The surface covered by our nanobody was a patch of beta strands and connecting loops, where aromatic side chains sat among charged ones. It belonged to a PQQ-binding-like beta-propeller repeat protein from Paenibacillus sonchi. All structures and outcomes here were predicted by computation, and none was measured.

The target sequence, possibly one domain of that protein, was: MFICRGDFFQLICVDSAGKEVWTTAVEGFMSQPPIVDINSNVYTVSYKEARGRGYSYLQSFSKEGKENWRIKLEGVLTLPVLSSDGEIVLLLNNTSGWIEKTQVITVTQK

The nanobody began as: DVQLVESGGGLVQPGGSLRLSCAASESNFSRYAMAWYRQGPGEQRELVAVILPVHLTTYADSVKGRFTISRDNAKNMVYLLMSNLRPEDTAVYYCNRNEDGPWGQGTQVTVSS

In silico complex, binder last:
Amino acid sequence: MFICRGDFFQLICVDSAGKEVWTTAVEGFMSQPPIVDINSNVYTVSYKEARGRGYSYLQSFSKEGKENWRIKLEGVLTLPVLSSDGEIVLLLNNTSGWIEKTQVITVTQK
Amino acid sequence: DVQLVESGGGLVQPGGSLRLSCAASESNFSRYAMAWYRQGPGEQRELVAVILPVHLTTYADSVKGRFTISRDNAKNMVYLLMSNLRPEDTAVYYCNRNEDGPWGQGTQVTVSS
Repeated sequence: MFICRGDFFQLICVDSAGKEVWTTAVEGFMSQPPIVDINSNVYTVSYKEARGRGYSYLQSFSKEGKENWRIKLEGVLTLPVLSSDGEIVLLLNNTSGWIEKTQVITVTQK
Repeated sequence: DVQLVESGGGLVQPGGSLRLSCAASESNFSRYAMAWYRQGPGEQRELVAVILPVHLTTYADSVKGRFTISRDNAKNMVYLLMSNLRPEDTAVYYCNRNEDGPWGQGTQVTVSS
């Protein structure tokens, strides 16, 4: 159906022939490749600094490129993977201290 | 006020290599994302590479596979290793902590045959 990729601040989705279907802005730098679930929702992980602090955004987009929701967390999000139940599992790395701490974050979509 | 000093530019033949350096004066350097930008003649400044605090890196498509960003947090240094240089890479290169923050003077890279 379509394939999605990130280019810094943009989420770009193309059809099977490589023709652009849509492009939308994300919050901050895309720090991970986007992932697509079975219902063609697209998820992006991005990073942005504000007032000396680093924040990550997990954003969800419909197959038409409309933003469904976003989550903002302080730190660096990595991973991400979809579970068999459609949950999004990520790692959150604390960047505000001298010793890095990593937490597992699971996002449940009702 | 953050001070950023870029160096390592020069004149190089196509296919050549250069290593750019960025010295930062900020005490909390290791907690920030750092990036390299470039501005060619008559062009707007464009993002080239980003390195996040956990050493996660991202590159513009035009330089992917040829350029490598790295950092040395003990020395407050960011580097850009440029390989297989082409005339299109000719630009003034800048490092920056924040996308909208103050800019240094940059370092000129000229690739010419």

Residues were numbered sequentially along each chain, without an antibody scheme. Each round was built on the best design so far, the working design, and compared with it.

The first round made Thr57→Pro in the binder's CDR2. The starting nanobody had no reliable placement on the target, so the threonine's contacts were unknown. Set against the start, the variant was predicted to bind better, and it became the working design. Pro57 made no consistent target contact, so any benefit may have come from its ring restricting the loop's backbone.

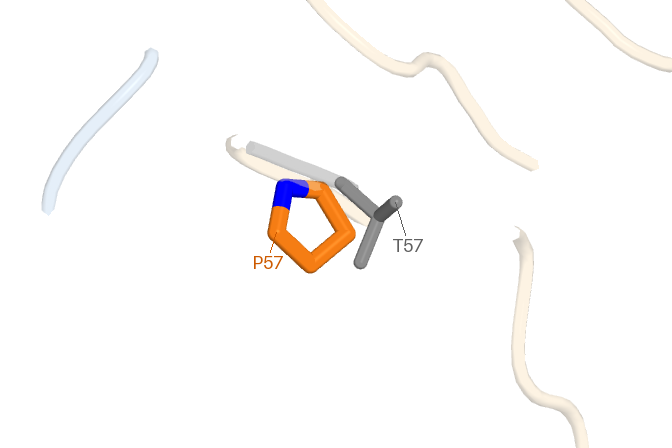
Thr57→Pro, with the old side chain gray and the new one orange; target residues, blue in the close-ups, were too distant to draw here. Here and below, any dashes link polar atoms that lie close in one sampled model; the text counts only contacts that most of the models share.

Round two combined Leu52→Phe and Thr58→Ser in CDR2 with Asp100→Glu in CDR3. Leu52 had rested against the target's Phe29, Tyr47 and Val76, and Thr58 against its Phe8, while Asp100 had no regular partner. The mutations compromised predicted affinity and were dropped. The variant could not be placed with confidence, leaving no contacts to explain the loss.

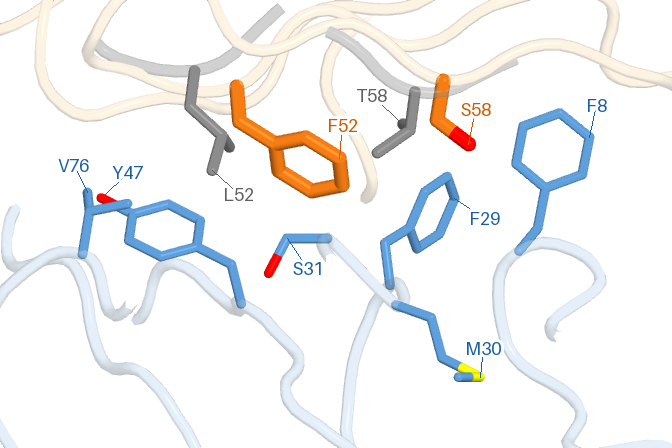
Leu52→Phe and Thr58→Ser, with target Phe8, Phe29, Tyr47 and Val76.

Round three tried Thr58→Ser and Tyr59→Val in CDR2, plus Arg97→Trp in CDR3. Thr58 had leaned on target Phe8, Tyr59 had grazed it, and Arg97 had formed a salt bridge with target Glu49. The bottom line was poorer predicted binding. Ser58 only brushed target Phe8 and Met30, Val59 stayed marginal, and Trp97 found no lasting contact. Losing the charge pair and loosening the packing could both have contributed.

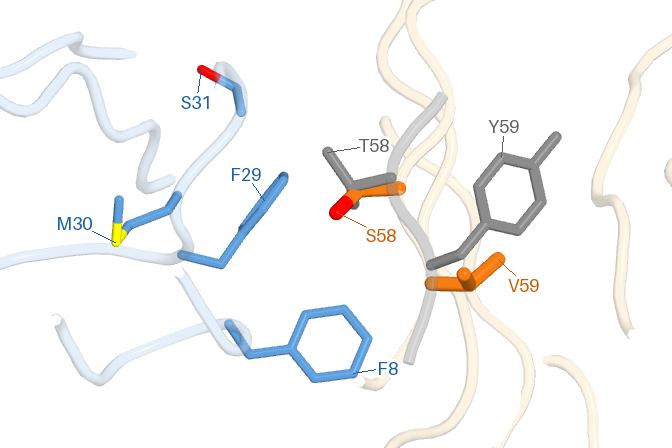
Thr58→Ser and Tyr59→Val, with target Phe8, Phe29 and Met30.

Round four joined Ser30→Ala in CDR1 to Leu52→Phe and Thr58→Ser. Ser30 had no stable contact, whereas the other two had covered target Phe8, Phe29, Tyr47 and Val76. Compared with the working design, modelled binding was judged worse. Phe52 met target Phe29, Ser31 and Tyr47, but neither Ala30 nor Ser58 engaged. Elsewhere the binder gained contacts with target Tyr47 and Glu49, and its Asp61 no longer sat near the like charge of target Asp7. Those apparent gains left the result hard to explain, unless releasing Phe8 outweighed them.

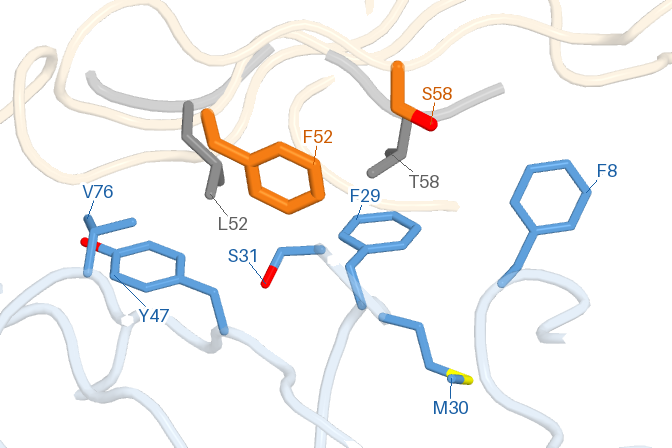
Leu52→Phe and Thr58→Ser, with target Phe8, Phe29, Ser31 and Tyr47.

Round five brought Leu52→Ala, Pro53→Ser and Arg97→Gln. Beside Leu52 and its hydrophobic partners, Pro53 had lightly touched target Tyr47 and Thr95, while Arg97 had paired with target Glu49. These mutations severely compromised computed affinity. No dependable pose emerged, and the smaller side chain, the freer backbone and the missing charge were all plausible causes.

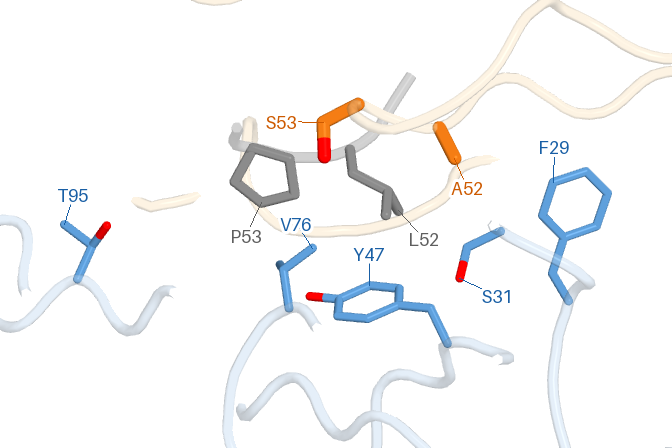
Leu52→Ala and Pro53→Ser, with target Phe29, Tyr47, Val76 and Thr95.

Round six made Asn28→Gly in CDR1, with Val54→Asn and Pro57→Thr in CDR2. Only Val54 had held steady contacts, against target Val76 and Asn93. The upshot was much poorer predicted binding, with the nanobody's position again uncertain. Undoing the proline probably hurt, given the first round, though trading valine for a polar amide may have added to the cost.

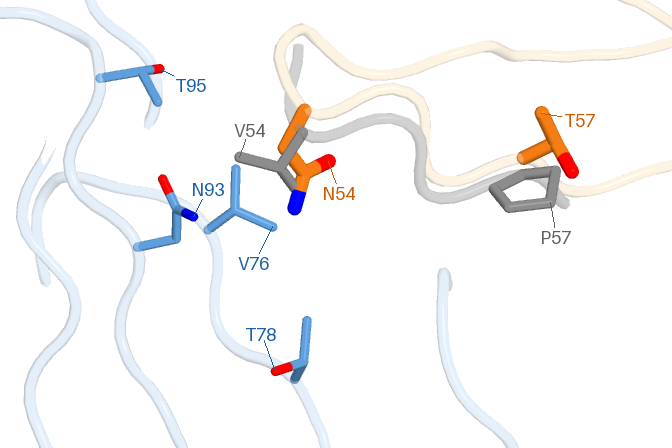
Val54→Asn and Pro57→Thr, with target Val76, Thr78, Asn93 and Thr95.

Round seven tested Pro53→Thr alone, replacing the residue that skimmed target Tyr47 and Thr95. Weighed against the working design, the variant was expected to bind worse. It had no trustworthy pose. Since the proline's contacts had been so light, its value in this setting perhaps lay in shaping CDR2.

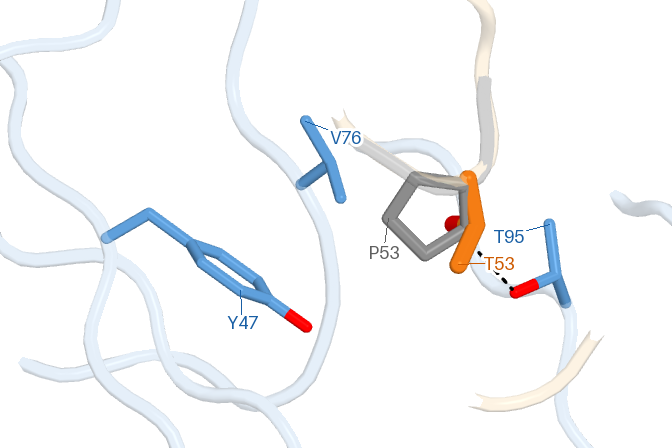
Pro53→Thr, with target Tyr47, Val76 and Thr95.

Round eight isolated Leu52→Phe, at the position nestled against target Phe29, Tyr47 and Val76. The mutation sharply reduced predicted affinity, and no convincing arrangement of the complex was found. Phenylalanine kept the hydrophobic character, but its larger, flat ring may not have fitted with the rest of the loop unchanged.

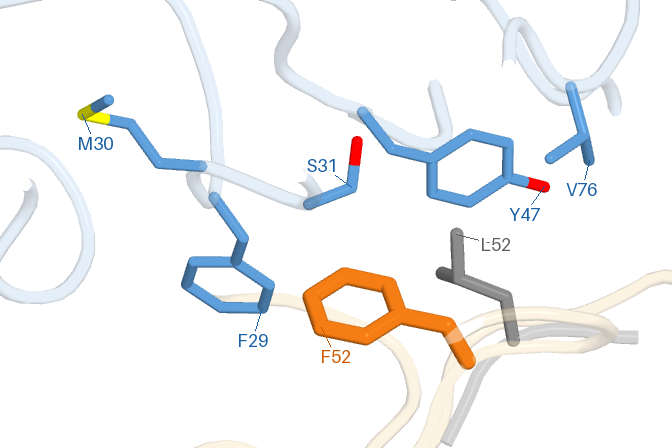
Leu52→Phe, with target Phe29, Tyr47 and Val76.

Round nine put Leu52→Phe, Pro53→Thr and Thr58→Ser together. As before, Leu52 had lain against target Phe29, Tyr47 and Val76, Pro53 had grazed Tyr47 and Thr95, and Thr58 had met Phe8. The bottom line was greatly improved predicted binding, and all three entered the working design.

The nanobody had shifted on the surface. Phe52 now lay against target Phe29, Tyr47 and Glu49. Thr53 pressed on that glutamate and hydrogen-bonded to it through both backbone and side chain, something proline, with no hydroxyl or backbone NH, was ill equipped to do. Ser58 fitted against target Phe8 and Phe29 and hydrogen-bonded to the backbone of Met30. The binder's Val54 and Leu56 gained packing on target Tyr47, and Leu56 on Val76 too, while its Ala33, Leu47 and Val50 gave up contacts with target Glu49, Phe9 and Phe8, respectively. Phe52 and Thr53 had each lost alone, and Ser58 had appeared only in losing combinations, so the mutations apparently depended on one another to support the new pose.

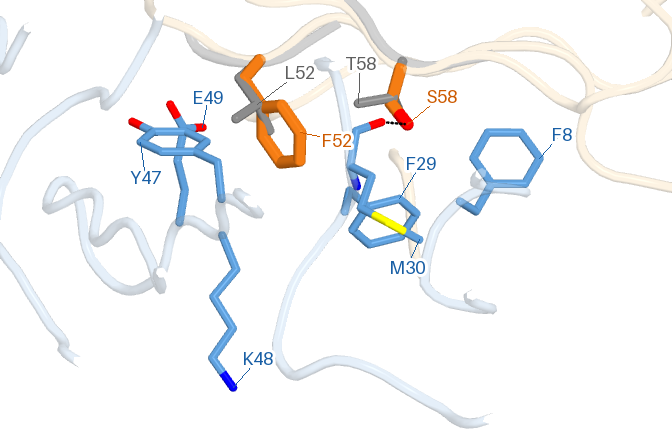
Leu52→Phe and Thr58→Ser, with the old binder laid onto the new pose beside target Phe8, Phe29, Met30, Tyr47 and Glu49.

Round ten made Gly101→Thr in CDR3, where the glycine had no persistent target contact. Against the new working design, its computed binding was judged worse. Threonine made no such contact either, so the interface offered no explanation, although a branched residue might have strained a bend that glycine allowed.

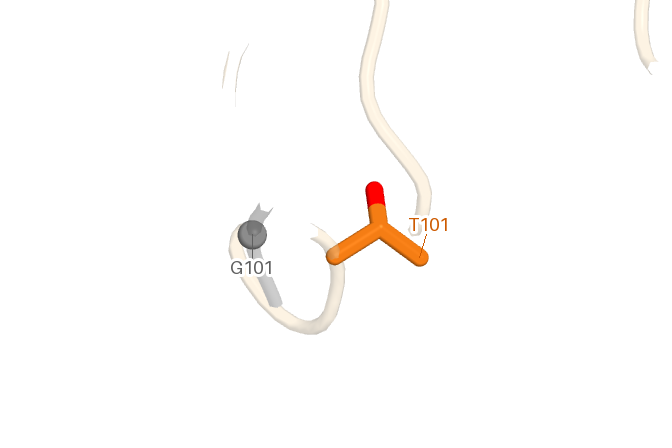
Gly101→Thr, with no target residue near enough to draw.

Round eleven tried Tyr32→His in CDR1, another position without a regular partner on the target. The mutation heavily compromised predicted affinity, and the pose became uncertain. Direct contacts could not account for this; the tyrosine may have supported the binder's own loops in this particular design.

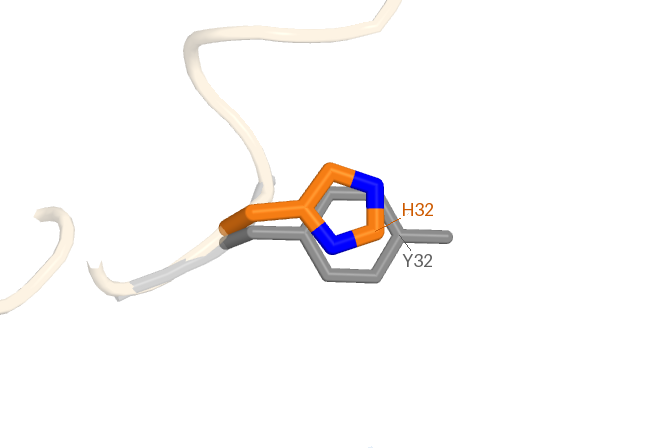
Tyr32→His, laid onto the earlier design's pose, with no target residue within drawing range.

Round twelve changed CDR2 through Val50→Thr, Leu56→His and Ser58→Asn. Val50 had touched target Phe29, Leu56 had spanned target Ser31, Tyr47 and Val76, and Ser58 had engaged both target phenylalanines and the Met30 backbone. The result was far poorer modelled binding, without a reliable pose. Putting polar groups in place of two hydrophobic side chains plausibly spoiled the fit to the aromatic surface, but no single mutation could be blamed.

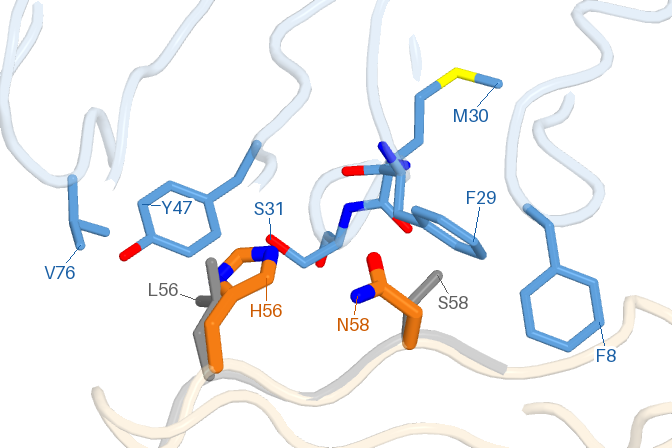
Leu56→His and Ser58→Asn, laid onto the earlier design's pose, with target Phe8, Phe29, Tyr47 and Val76.

Round thirteen combined His55→Gly in CDR2 with Asn98→Leu and Glu99→Asp in CDR3. Asn98 had just reached target Phe29, and the others had no sustained contact. Compared with the working design, the variant was predicted to bind better, and all three mutations were carried forward. Leu98 settled against Phe29, while Gly55 and Asp99 stayed unengaged. A hydrophobic side chain meeting an aromatic ring was the likeliest explanation, though Leu98 was never introduced alone.

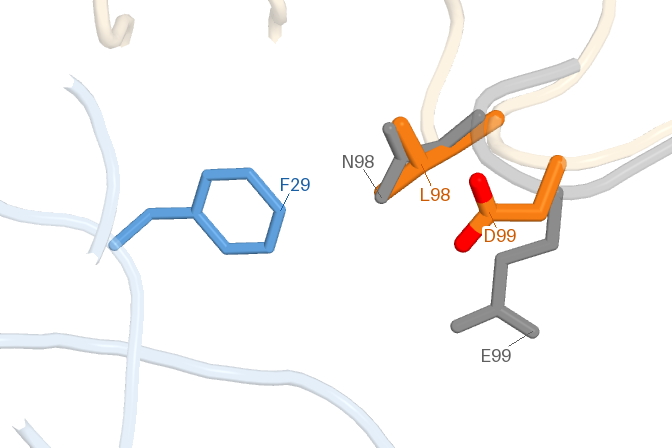
Asn98→Leu and Glu99→Asp, with target Phe29.

Round fourteen grouped Ser30→Ala, Tyr32→His and Gly101→Thr, all at positions lacking steady target contacts. The mutations left predicted affinity about the same and were not kept. None of the new residues engaged the target. Two had been harmful singly in the previous working design, so their cost seemed to depend on the surrounding sequence, for reasons the contacts did not reveal.

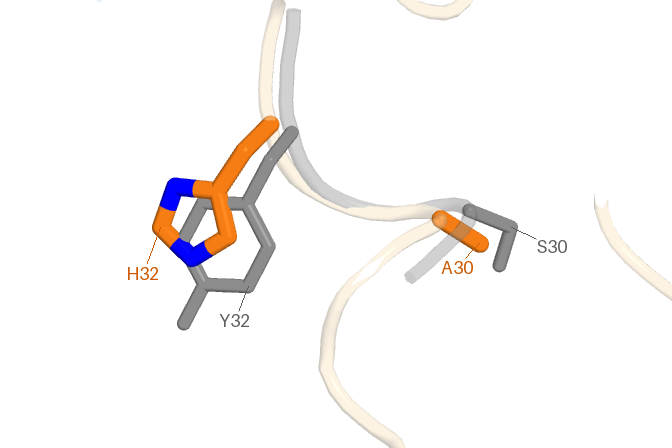
Ser30→Ala and Tyr32→His, with no target residue close enough to show.

Round fifteen took Ser30→Ala by itself, removing a CDR1 hydroxyl that had no settled target partner. The bottom line was essentially unaffected binding in the prediction, and the working design stood. Alanine found no partner either, suggesting that the hydroxyl mattered little.

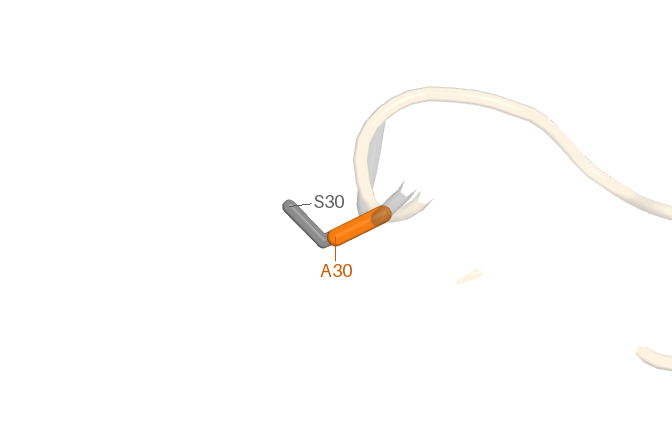
Ser30→Ala, with the target too distant to draw.

Round sixteen made Ser58→Asn, Tyr59→Asn and Leu98→Ala. Ser58 had contacted target Phe8, Phe29 and Met30, Tyr59 had brushed target Asp7 and Phe8, and Leu98 had rested on Phe29. Beside the working design, predicted binding was judged far worse. Asn58 retained Phe8 and the backbone hydrogen bond, and Asn59 still grazed Phe8, but neither Asn58 nor Ala98 held Phe29. The binder's Leu56 also lost target Val76, and its Asp61 stopped packing against target Arg5 and sat near the like-charged Asp7. Uncovering Phe29 probably mattered, perhaps compounded by that repulsion.

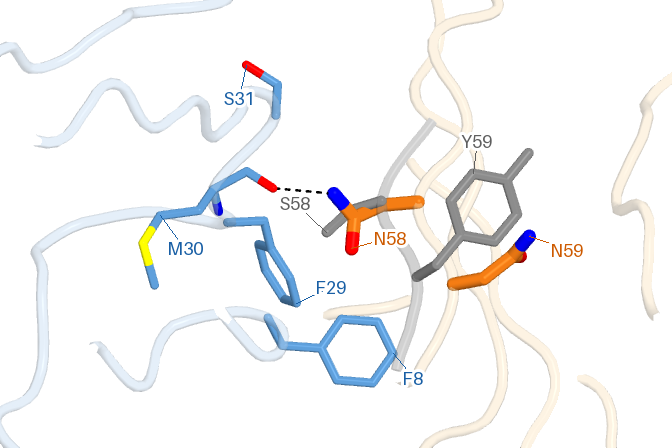
Ser58→Asn and Tyr59→Asn, with target Phe8, Phe29 and Met30.

Round seventeen tried Phe52→Ala, Tyr59→Gln and Leu98→Pro. Phe52 had stretched across target Phe29, Tyr47, Lys48 and Glu49, Tyr59 had skimmed Asp7 and Phe8, and Leu98 had covered Phe29. The mutations greatly weakened expected affinity. Ala52 kept only Tyr47 and Glu49, Gln59 scarcely reached Phe8, and Pro98 made no lasting contact. Again a large loss accompanied a retreat from target Phe29, although proline might also have distorted CDR3.

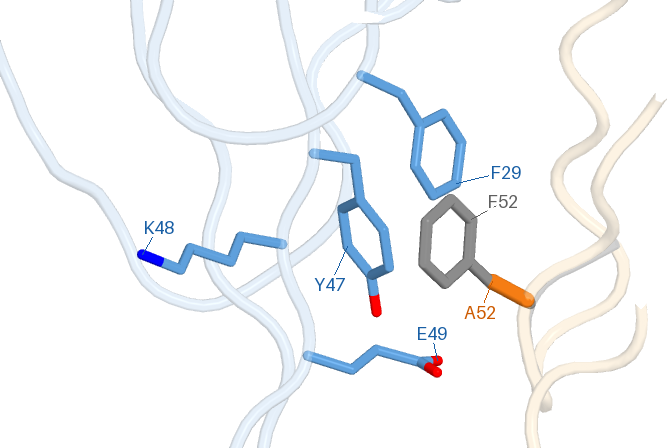
Phe52→Ala, with target Phe29, Tyr47, Lys48 and Glu49.

The best design overall was the one from round thirteen, carrying Leu52→Phe, Pro53→Thr, His55→Gly, Thr57→Pro, Thr58→Ser, Asn98→Leu and Glu99→Asp. It was predicted to bind far better than the start, with a confidently modelled interface.

Its sequence was: DVQLVESGGGLVQPGGSLRLSCAASESNFSRYAMAWYRQGPGEQRELVAVIFTVGLPSYADSVKGRFTISRDNAKNMVYLLMSNLRPEDTAVYYCNRLDDGPWGQGTQVTVSS

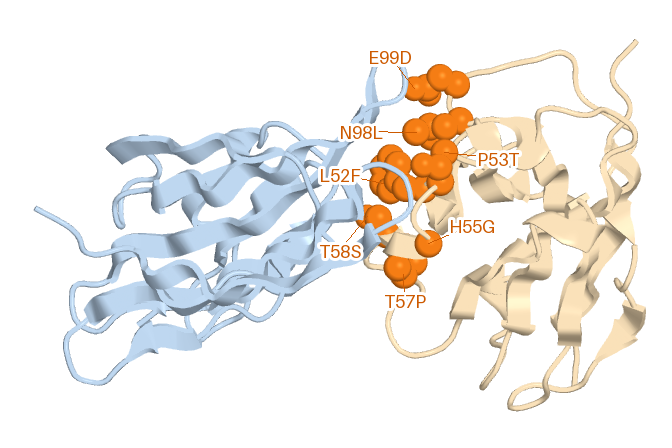
The whole final complex, with the target pale blue, the binder pale orange and the side chains that differed from the start as orange spheres.

So what did this target want from a binder? The predictions favored hydrophobic cover for its aromatic residues, supplied mostly by CDR2. The binder's Val50, Phe52 and Leu98 gathered around target Phe29, its Phe52, Val54 and Leu56 covered target Tyr47, and its framework Leu47 and Ala60 met target Phe8.

Among these, the predictions favored small hydroxyl-bearing residues: Thr53 for target Glu49 and Ser58 for the Met30 backbone, both in company with Phe52. Proline was preferred to threonine at binder position 57, where it ended up making a backbone hydrogen bond to target Ser31. Charged framework residues completed the modelled interface, though they were never varied. Asp61 formed a salt bridge with target Arg5 and a backbone hydrogen bond with Asp7, and Lys64 bonded to the backbone of target Gly6.

The predictions disfavored combinations that shrank binder positions 52 or 98, made 50, 54 or 56 polar, or put asparagine at 58. They also argued against judging CDR2 one residue at a time, since mutations that lowered predicted affinity on their own belonged to the combination that raised it most.